# Side-chain replacements in a 69-residue minibinder

The target is a putative restriction endonuclease domain-containing protein from Bacillota.

Target sequence: MYPAPFSVNLDADDENWVEPDISVICDKTKLTDKGCKGAPDFVIEIASPSSRKMDYSTKNALYSNAGVREYWIVDTEKERTTVYRYEEDAAPVIYLFNQEIMIGIYGDLTITIADLLD

Starting binder sequence: MEEIIKRLEEYGKLPEDYENEISVRYTSDPKKMELTLKTALSIPDLYAEKEIREGKKPSVKVLLYDKNQ

The two are predicted to dock like this:
């Protein structure tokens, strides 16, 4: 297995696909009968103990290299959301569950994770 | 949980001129699945509220991936 950045342009090749918990696709031309060809615009992963390390490391790199615009890791054990906004020249931001998180690709819509846990 | 799924399914009935699609993957962990579904529902709900303010019709379609076909 090669750890290097992996090009999204491995065209028509089904060998490098993921199954995000939530995918937002703003470009209908990427949709196929089986899913999405190319990067979704926004991905949310809800971390589990078995997936957490991959979510923060391998998947982060994969989504960034593929052209995903925004990626959230919602971690219920650590009670925090880590937000990567790949289109911004900024470090990821960590939000507590009681904080409003602006959905960067939409600009004026916010989610507060604590409200969803009730 | 059934109420959340019903609401997501209503977003799945949008006509062919939708602009965005949200794909949601089911999981066997009940707590993860509930949060996944609630998070996924919040996005189209928020967007629909904005669309109403702007005088537009709903444009976000939801697909529940991993439903048996």
């Amino acid at each position: 297995m090669y750890p290097a950045p992996f090009s999204v342009n491995l065209d028509a090749d089904d060998e490098n696909w993921v199954e995000p918990d939530i995918s937002v696709i703003c470009d209908k031309t990427k949709l196929t009968d089986k899913g999405c060809k190319g990067a979704p615009d926004f991905v949310i992963e809800i971390a589990s103990p078995s997936s957490r390390k991959m979510d923060y490391s391998t998947k982060n790199a994969l989504y960034s290299n593929a052209g995903v615009r925004e990626y959230w890791i919602v971690d219920t054990e650590k009670e925090r959301t880590t937000v990567y906004r790949y289109e911004e020249d900024a470090a990821p931001v960590i939000y507590l569950f009681n904080q409003e998180i602006m959905i960067g690709i939409y600009g004026d819509l916010t989610i507060t994770i604590a409200d969803l846990l009730d | 949980m059934e109420e959340i799924i019903k609401r997501l399914e209503e977003y799945g009935k949008l006509p062919e001129d939708y602009e965005n699609e949200i794909s949601v993957r089911y999981t066997s962990d009940p707590k993860k699945m509930e949060l996944t579904l609630k998070t996924a529902l919040s996005i189209p709900d928020l967007y629909a509220e904005k669309e109403i303010r702007e005088g537009k019709k709903p444009s976000v379609k939801v697909l529940l991936y991993d439903k048996n076909q």

All structures here are computed, so every effect on binding is a prediction rather than a measurement.

## Mutant 1

The starting binder is the first reference for comparison. When its lysine 32 is changed to alanine, engagement with the target likely remains steady. Lys32, in the second helix, forms a salt bridge with target Asp21, rests against target Ile46 and hydrogen-bonds to that residue's backbone. Alanine only grazes Ile46, so these interactions appear dispensable. The reference is unchanged.

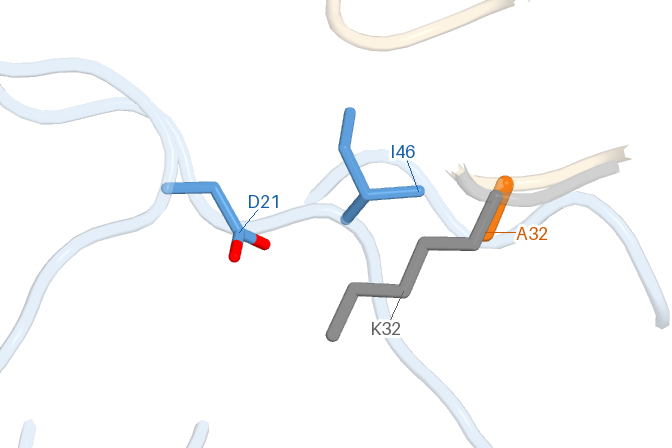
Lysine 32 to alanine, with the old side chain gray, the new one orange, and target Asp21 and Ile46 blue. Each close-up shows one of several predicted models, with close polar atoms joined by dashes; some don't hold up in repeat predictions, and the text doesn't count them.

## Mutant 2

Changing arginine 25 to phenylalanine and leucine 46 to proline gives a far weaker predicted binder than the reference. Arg25, in the first strand, pairs with target Asp21, while Leu46, in the second helix, touches target Leu109. The mutant cannot be placed reliably. Lost polar contacts or a helix disrupted by proline could each be responsible.

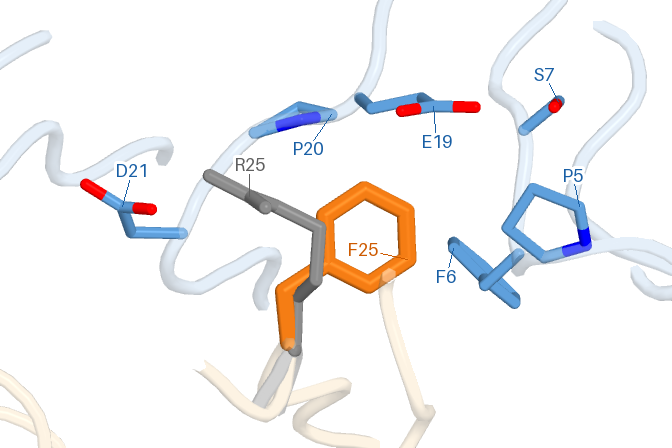
Arginine 25 to phenylalanine, near target Phe6, Glu19 and Asp21.

## Mutant 3

The lysine 32 to tyrosine mutant behaves in the model as a binder equivalent to the reference. Tyrosine gives up the salt bridge to target Asp21 and lies against target Ile46 and Ser48. With both alanine and tyrosine tolerated, this position seems to require neither charge nor a particular size.

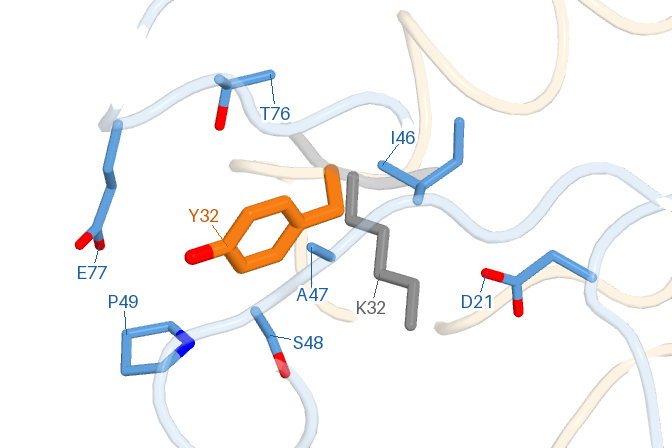
Lysine 32 to tyrosine, near target Asp21, Ile46 and Ser48.

## Mutant 4

Once leucine 35 is changed to alanine, the predicted interaction is severely undermined. Leu35 reaches from the second helix to target Ile46 and Leu117, and without it no dependable binding arrangement emerges. A methyl group is probably too short to cover this hydrophobic patch.

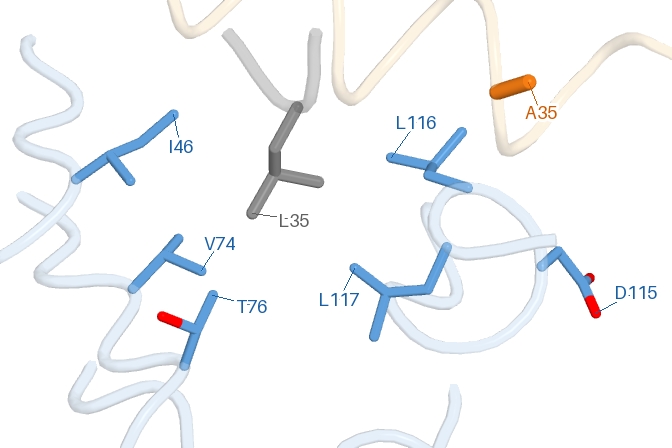
Leucine 35 to alanine, overlaid on the reference pose beside target Ile46 and Leu117.

## Mutant 5

With isoleucine 22 changed to asparagine and leucine 46 to isoleucine, computed affinity comes out far behind the reference. The original residues touch target Val24 and Leu109, respectively, and the mutant's placement is uncertain. Asparagine makes a nonpolar contact polar, while beta-branched isoleucine suits helices less well than leucine. Either could contribute.

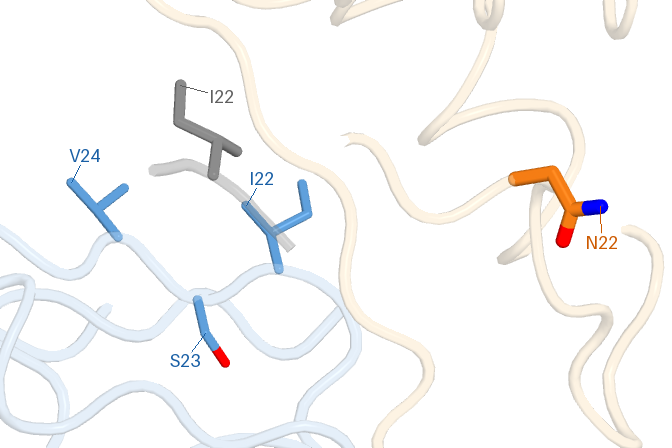
Isoleucine 22 to asparagine, overlaid on the reference pose beside target Ile22, Ser23 and Val24.

## Mutant 6

For the asparagine 20 to tyrosine mutant, the modeled interface binds no differently. Both side chains lean from the first strand onto target Cys26, and the larger ring finds no additional partner. The starting binder remains the reference.

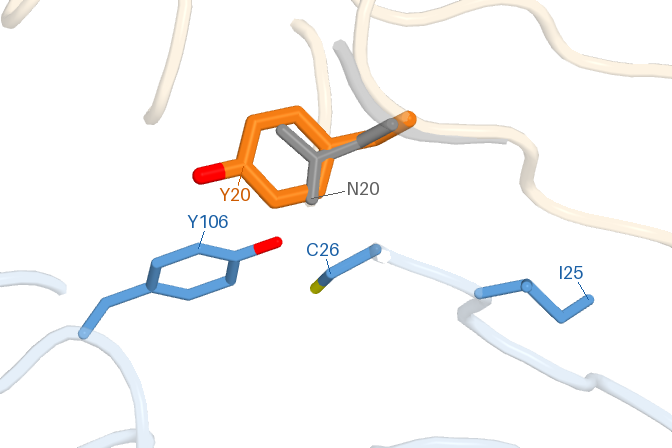
Asparagine 20 to tyrosine, near target Ile25, Cys26 and Tyr106.

## Mutant 7

When alanine 40 is changed to isoleucine, engagement with the target likely fades sharply. Ala40, in the second helix, sits against target Ile22. The mutant has no well-defined bound position, which suggests that there is room for a methyl group but not a bulky branched side chain.

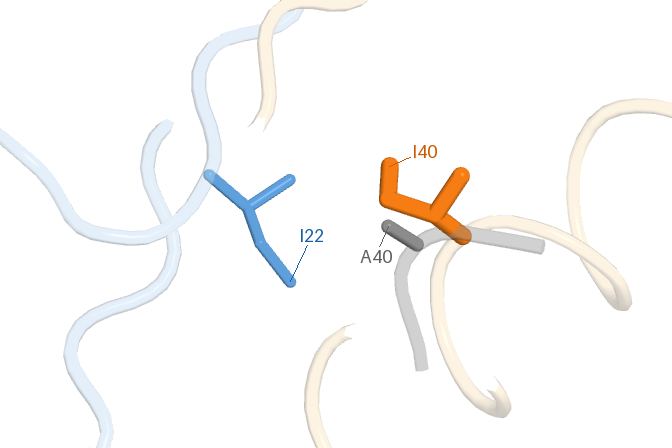
Alanine 40 to isoleucine, beside target Ile22.

## Mutant 8

Changing tyrosine 18 to asparagine and isoleucine 22 to arginine yields a much weaker predicted binder, with no trustworthy placement. In the reference, loop residue Tyr18 contacts target Lys28, and binder Ile22 contacts target Val24. Both mutants that make position 22 polar fare badly, suggesting a hydrophobic requirement, although neither isolates that replacement.

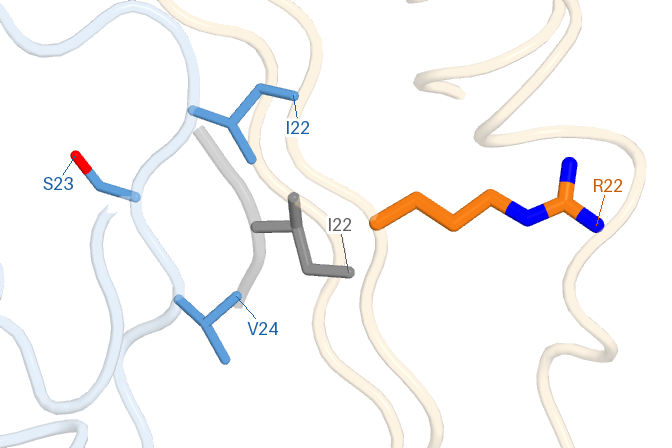
Isoleucine 22 to arginine, overlaid on the reference pose beside target Ile22, Ser23 and Val24.

## Mutant 9

The mutant combining tyrosine 18 to serine with lysine 38 to valine is predicted to bind like the reference. Ser18 loses the ring's packing but keeps the backbone hydrogen bond to target Lys28. Val38, in the second helix, still touches target Leu116 without hydrogen-bonding to it. New contacts from binder Leu35 and Ser42 to target Thr76 and Leu116, respectively, may offset these losses.

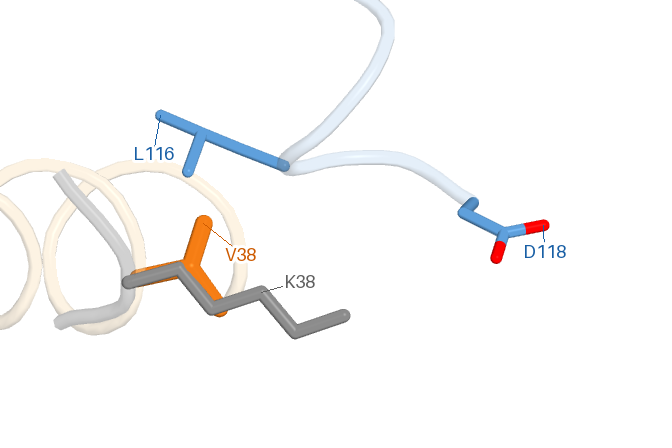
Lysine 38 to valine, near target Leu116 and Asp118.

## Mutant 10

Once glutamate 21 is changed to glutamine, the predicted interaction is strengthened. Either residue, in the first strand, makes a backbone hydrogen bond with target Ile25 and rests against target Leu31, so the contacts do not explain the gain. A neutral amide may be easier to bury than a carboxylate. This mutant becomes the reference.

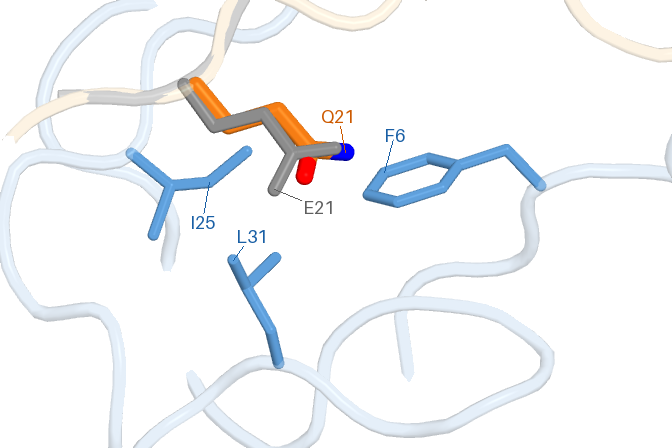
Glutamate 21 to glutamine, near target Phe6, Ile25 and Leu31.

## Mutant 11

With arginine 25 changed to asparagine, computed affinity comes out ahead of the reference. Asn25 keeps the backbone pairing with target Asp21 but gives up the salt bridge and the contacts with target Glu19. Instead it hydrogen-bonds to the backbones of target Phe6 and Pro20 and nestles against Phe6.

Binder Glu9 and Leu64 also gain contacts with target Tyr2, as does binder Tyr65 with target Ala4. The short amide may let the target's N-terminal segment settle closer. The new reference carries Gln21 and Asn25.

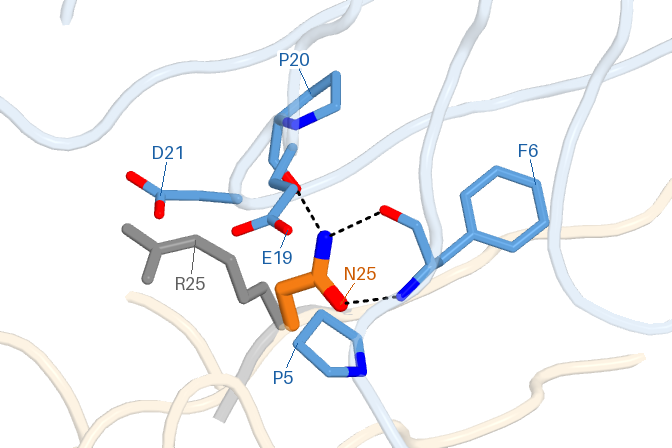
Arginine 25 to asparagine, near target Phe6, Glu19, Pro20 and Asp21.

## Mutant 12

With isoleucine 5 changed to leucine and valine 24 to glutamate, the modeled interface binds far worse. Ile5, in the first helix, only brushes target Tyr2, and Val24, in the first strand, only brushes target Asp21 and Ile22. Neither replacement holds a contact, and the binder shifts, losing hydrogen bonds to target Tyr2 and Lys28. Glutamate may disturb the binder's own packing, but the two effects cannot be separated.

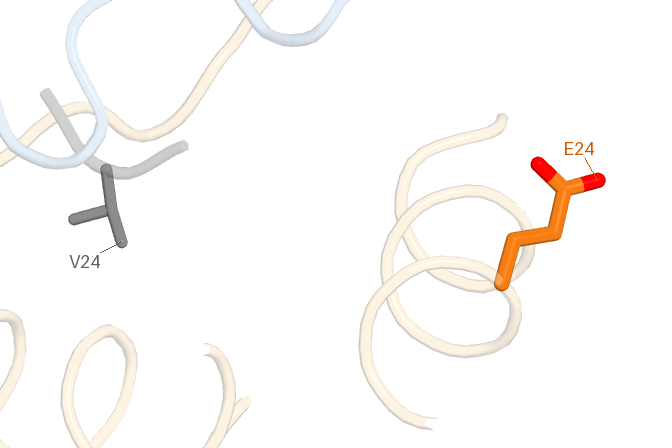
Valine 24 to glutamate, with the reference binder overlaid on the new pose and no target residue close enough to draw.

## Mutant 13

When glutamate 19 is changed to aspartate and asparagine 25 to tyrosine, engagement likely fades. Loop position 19 scarcely meets the target in either form. Tyr25 hydrogen-bonds to target Glu19 and packs more widely, but loses the bonds to the backbones of target Phe6 and Pro20. Contacts with target Tyr2 and Pro3 also disappear. The bulky ring is a plausible cause, though it is not tested alone.

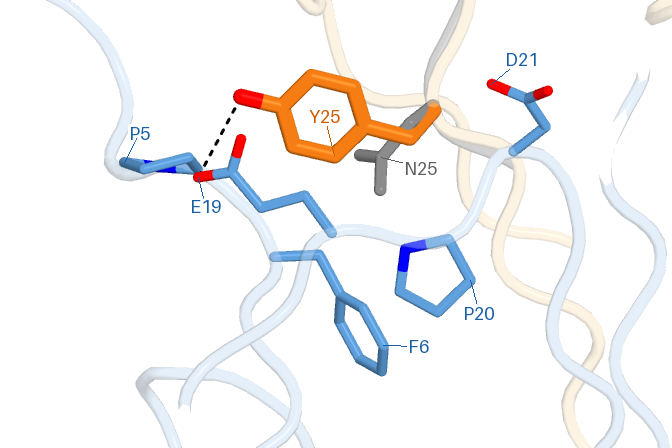
Asparagine 25 to tyrosine, near target Pro5, Phe6, Glu19 and Asp21.

## Mutant 14

The tyrosine 18 to phenylalanine mutant is no different from the reference in predicted binding. Phe18 keeps both interactions with target Lys28 and also reaches target Leu31, while binder Asp66 loses touch with target Tyr2. The hydroxyl appears unnecessary, but the reference retains Tyr18.

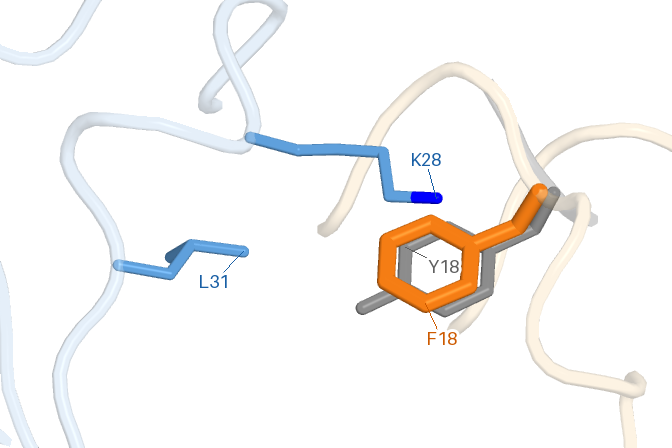
Tyrosine 18 to phenylalanine, beside target Lys28 and Leu31.

## Mutant 15

The serine 23 to threonine mutant behaves in the model as a compromised binder. Both residues touch target Phe6 and pair backbone to backbone with target Ser23, leaving the loss unexplained by contacts. The added methyl group may crowd the paired strands.

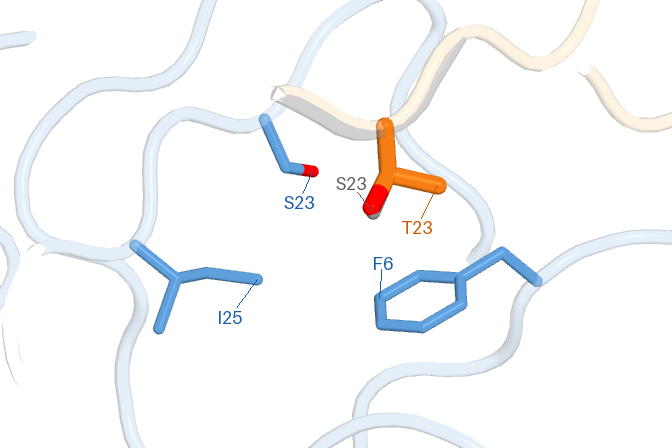
Serine 23 to threonine, near target Phe6, Ser23 and Ile25.

## Mutant 16

Once lysine 38 is changed to asparagine, the predicted interaction is preserved. Like lysine, asparagine lies against target Leu116 and hydrogen-bonds to its backbone. Together with the earlier valine, this suggests that position 38 needs no positive charge.

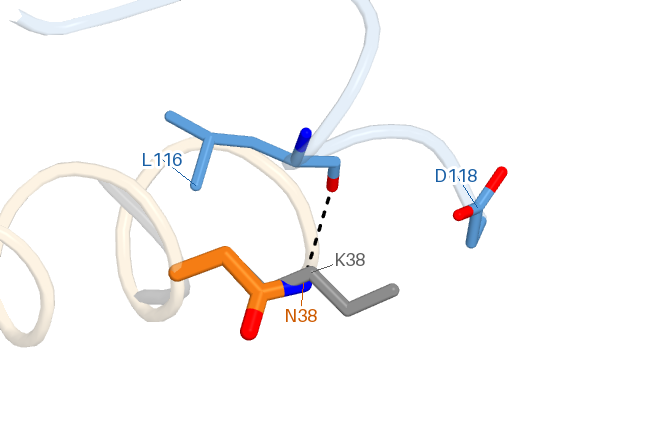
Lysine 38 to asparagine, near target Leu116 and Asp118.

## Mutant 17

With threonine 39 changed to methionine and serine 42 to isoleucine, computed affinity comes out even. Both lie in the second helix. Thr39 touches target Ile22, whereas Met39 reaches target Ile44, Trp72, Val74, Ile113 and Leu116. Ile42 firms up serine's glancing contacts with target Ile111 and Leu116. However, binder Ala40 loses contact with target Ile22, perhaps canceling the benefit. Neither replacement is kept.

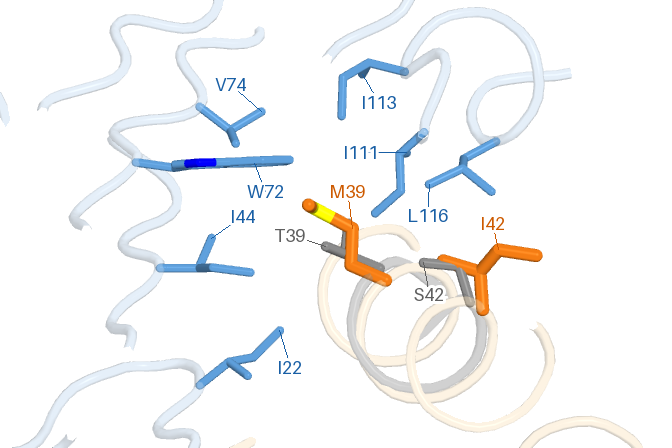
Threonine 39 to methionine and serine 42 to isoleucine, near target Ile22, Ile44, Trp72, Ile111 and Leu116.

## Mutant 18

For the lysine 50 to serine mutant, the modeled interface binds worse. Lys50, in the second helix, forms a salt bridge with target Asp108, while short, neutral serine makes no lasting contact. Losing the charge pair probably matters, although contacts around target Tyr2 and Pro3 also change.

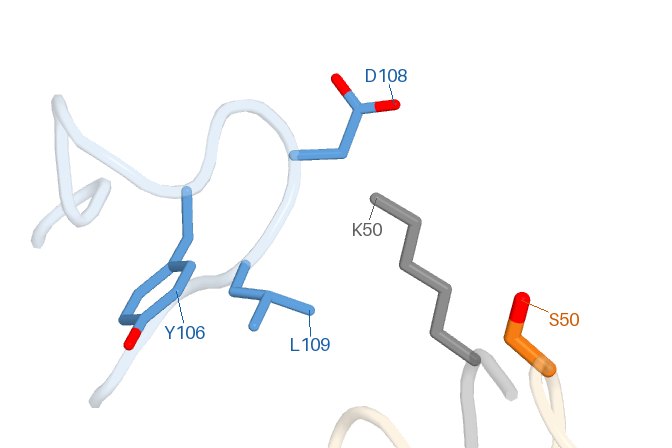
Lysine 50 to serine, near target Tyr106, Asp108 and Leu109.

## Mutant 19

Changing tyrosine 18 to phenylalanine and tyrosine 26 to isoleucine gives a stronger predicted binder than the reference. Phe18 again adds contact with target Leu31. In the first strand, Ile26 settles against target Tyr2, which Tyr26 hardly reaches. Since Phe18 alone is neutral, the gain probably comes from Ile26, by itself or with Phe18's help. Both replacements are kept.

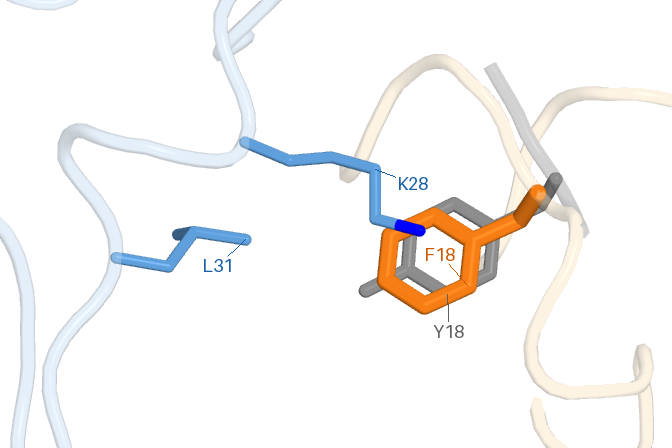
Tyrosine 18 to phenylalanine, with target Lys28 and Leu31.

## What the predictions favor

Mutant 19 is the best design overall. It carries Phe18, Gln21, Asn25 and Ile26 and is predicted to bind far better than the starting binder, with a confidently modeled interface.

Final binder sequence: MEEIIKRLEEYGKLPEDFENQISVNITSDPKKMELTLKTALSIPDLYAEKEIREGKKPSVKVLLYDKNQ

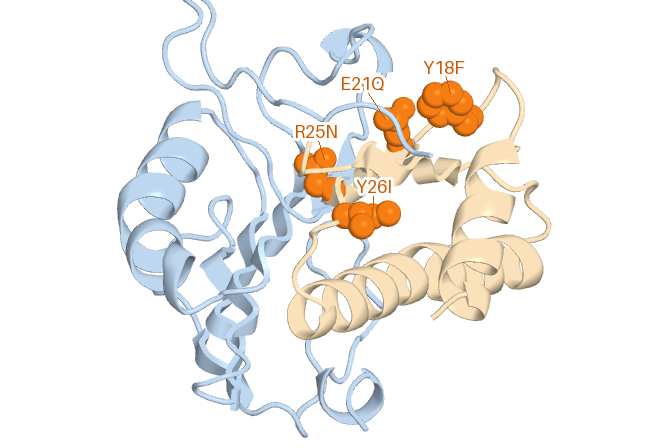
The final complex, with the target pale blue, the binder pale orange and side chains that differ from the start as orange spheres.

The predictions favor a binder strand whose backbone pairs with target Asp21, Ser23 and Ile25. Along that binder strand, they prefer neutral glutamine at 21, small serine at 23 and a short hydrogen-bonding amide at 25, probably with aliphatic residues at 22, 24 and 26.

On the binder's second helix, they favor leucine at 35 against target Ile46 and Leu117, alanine at 40 against target Ile22, and lysine at 50 opposite target Asp108. Binder positions 18, 20, 32 and 38 tolerate varied side chains, and extra hydrophobic bulk at 39 and 42 brings no net gain.

The changes to avoid are trimming Leu35, enlarging Ala40, branching Ser23 and shortening Lys50 to a neutral residue. Polar residues at 22, charge at 24, aromatic rings at 25 and proline at 46 also look unfavorable, although that evidence comes only from paired replacements.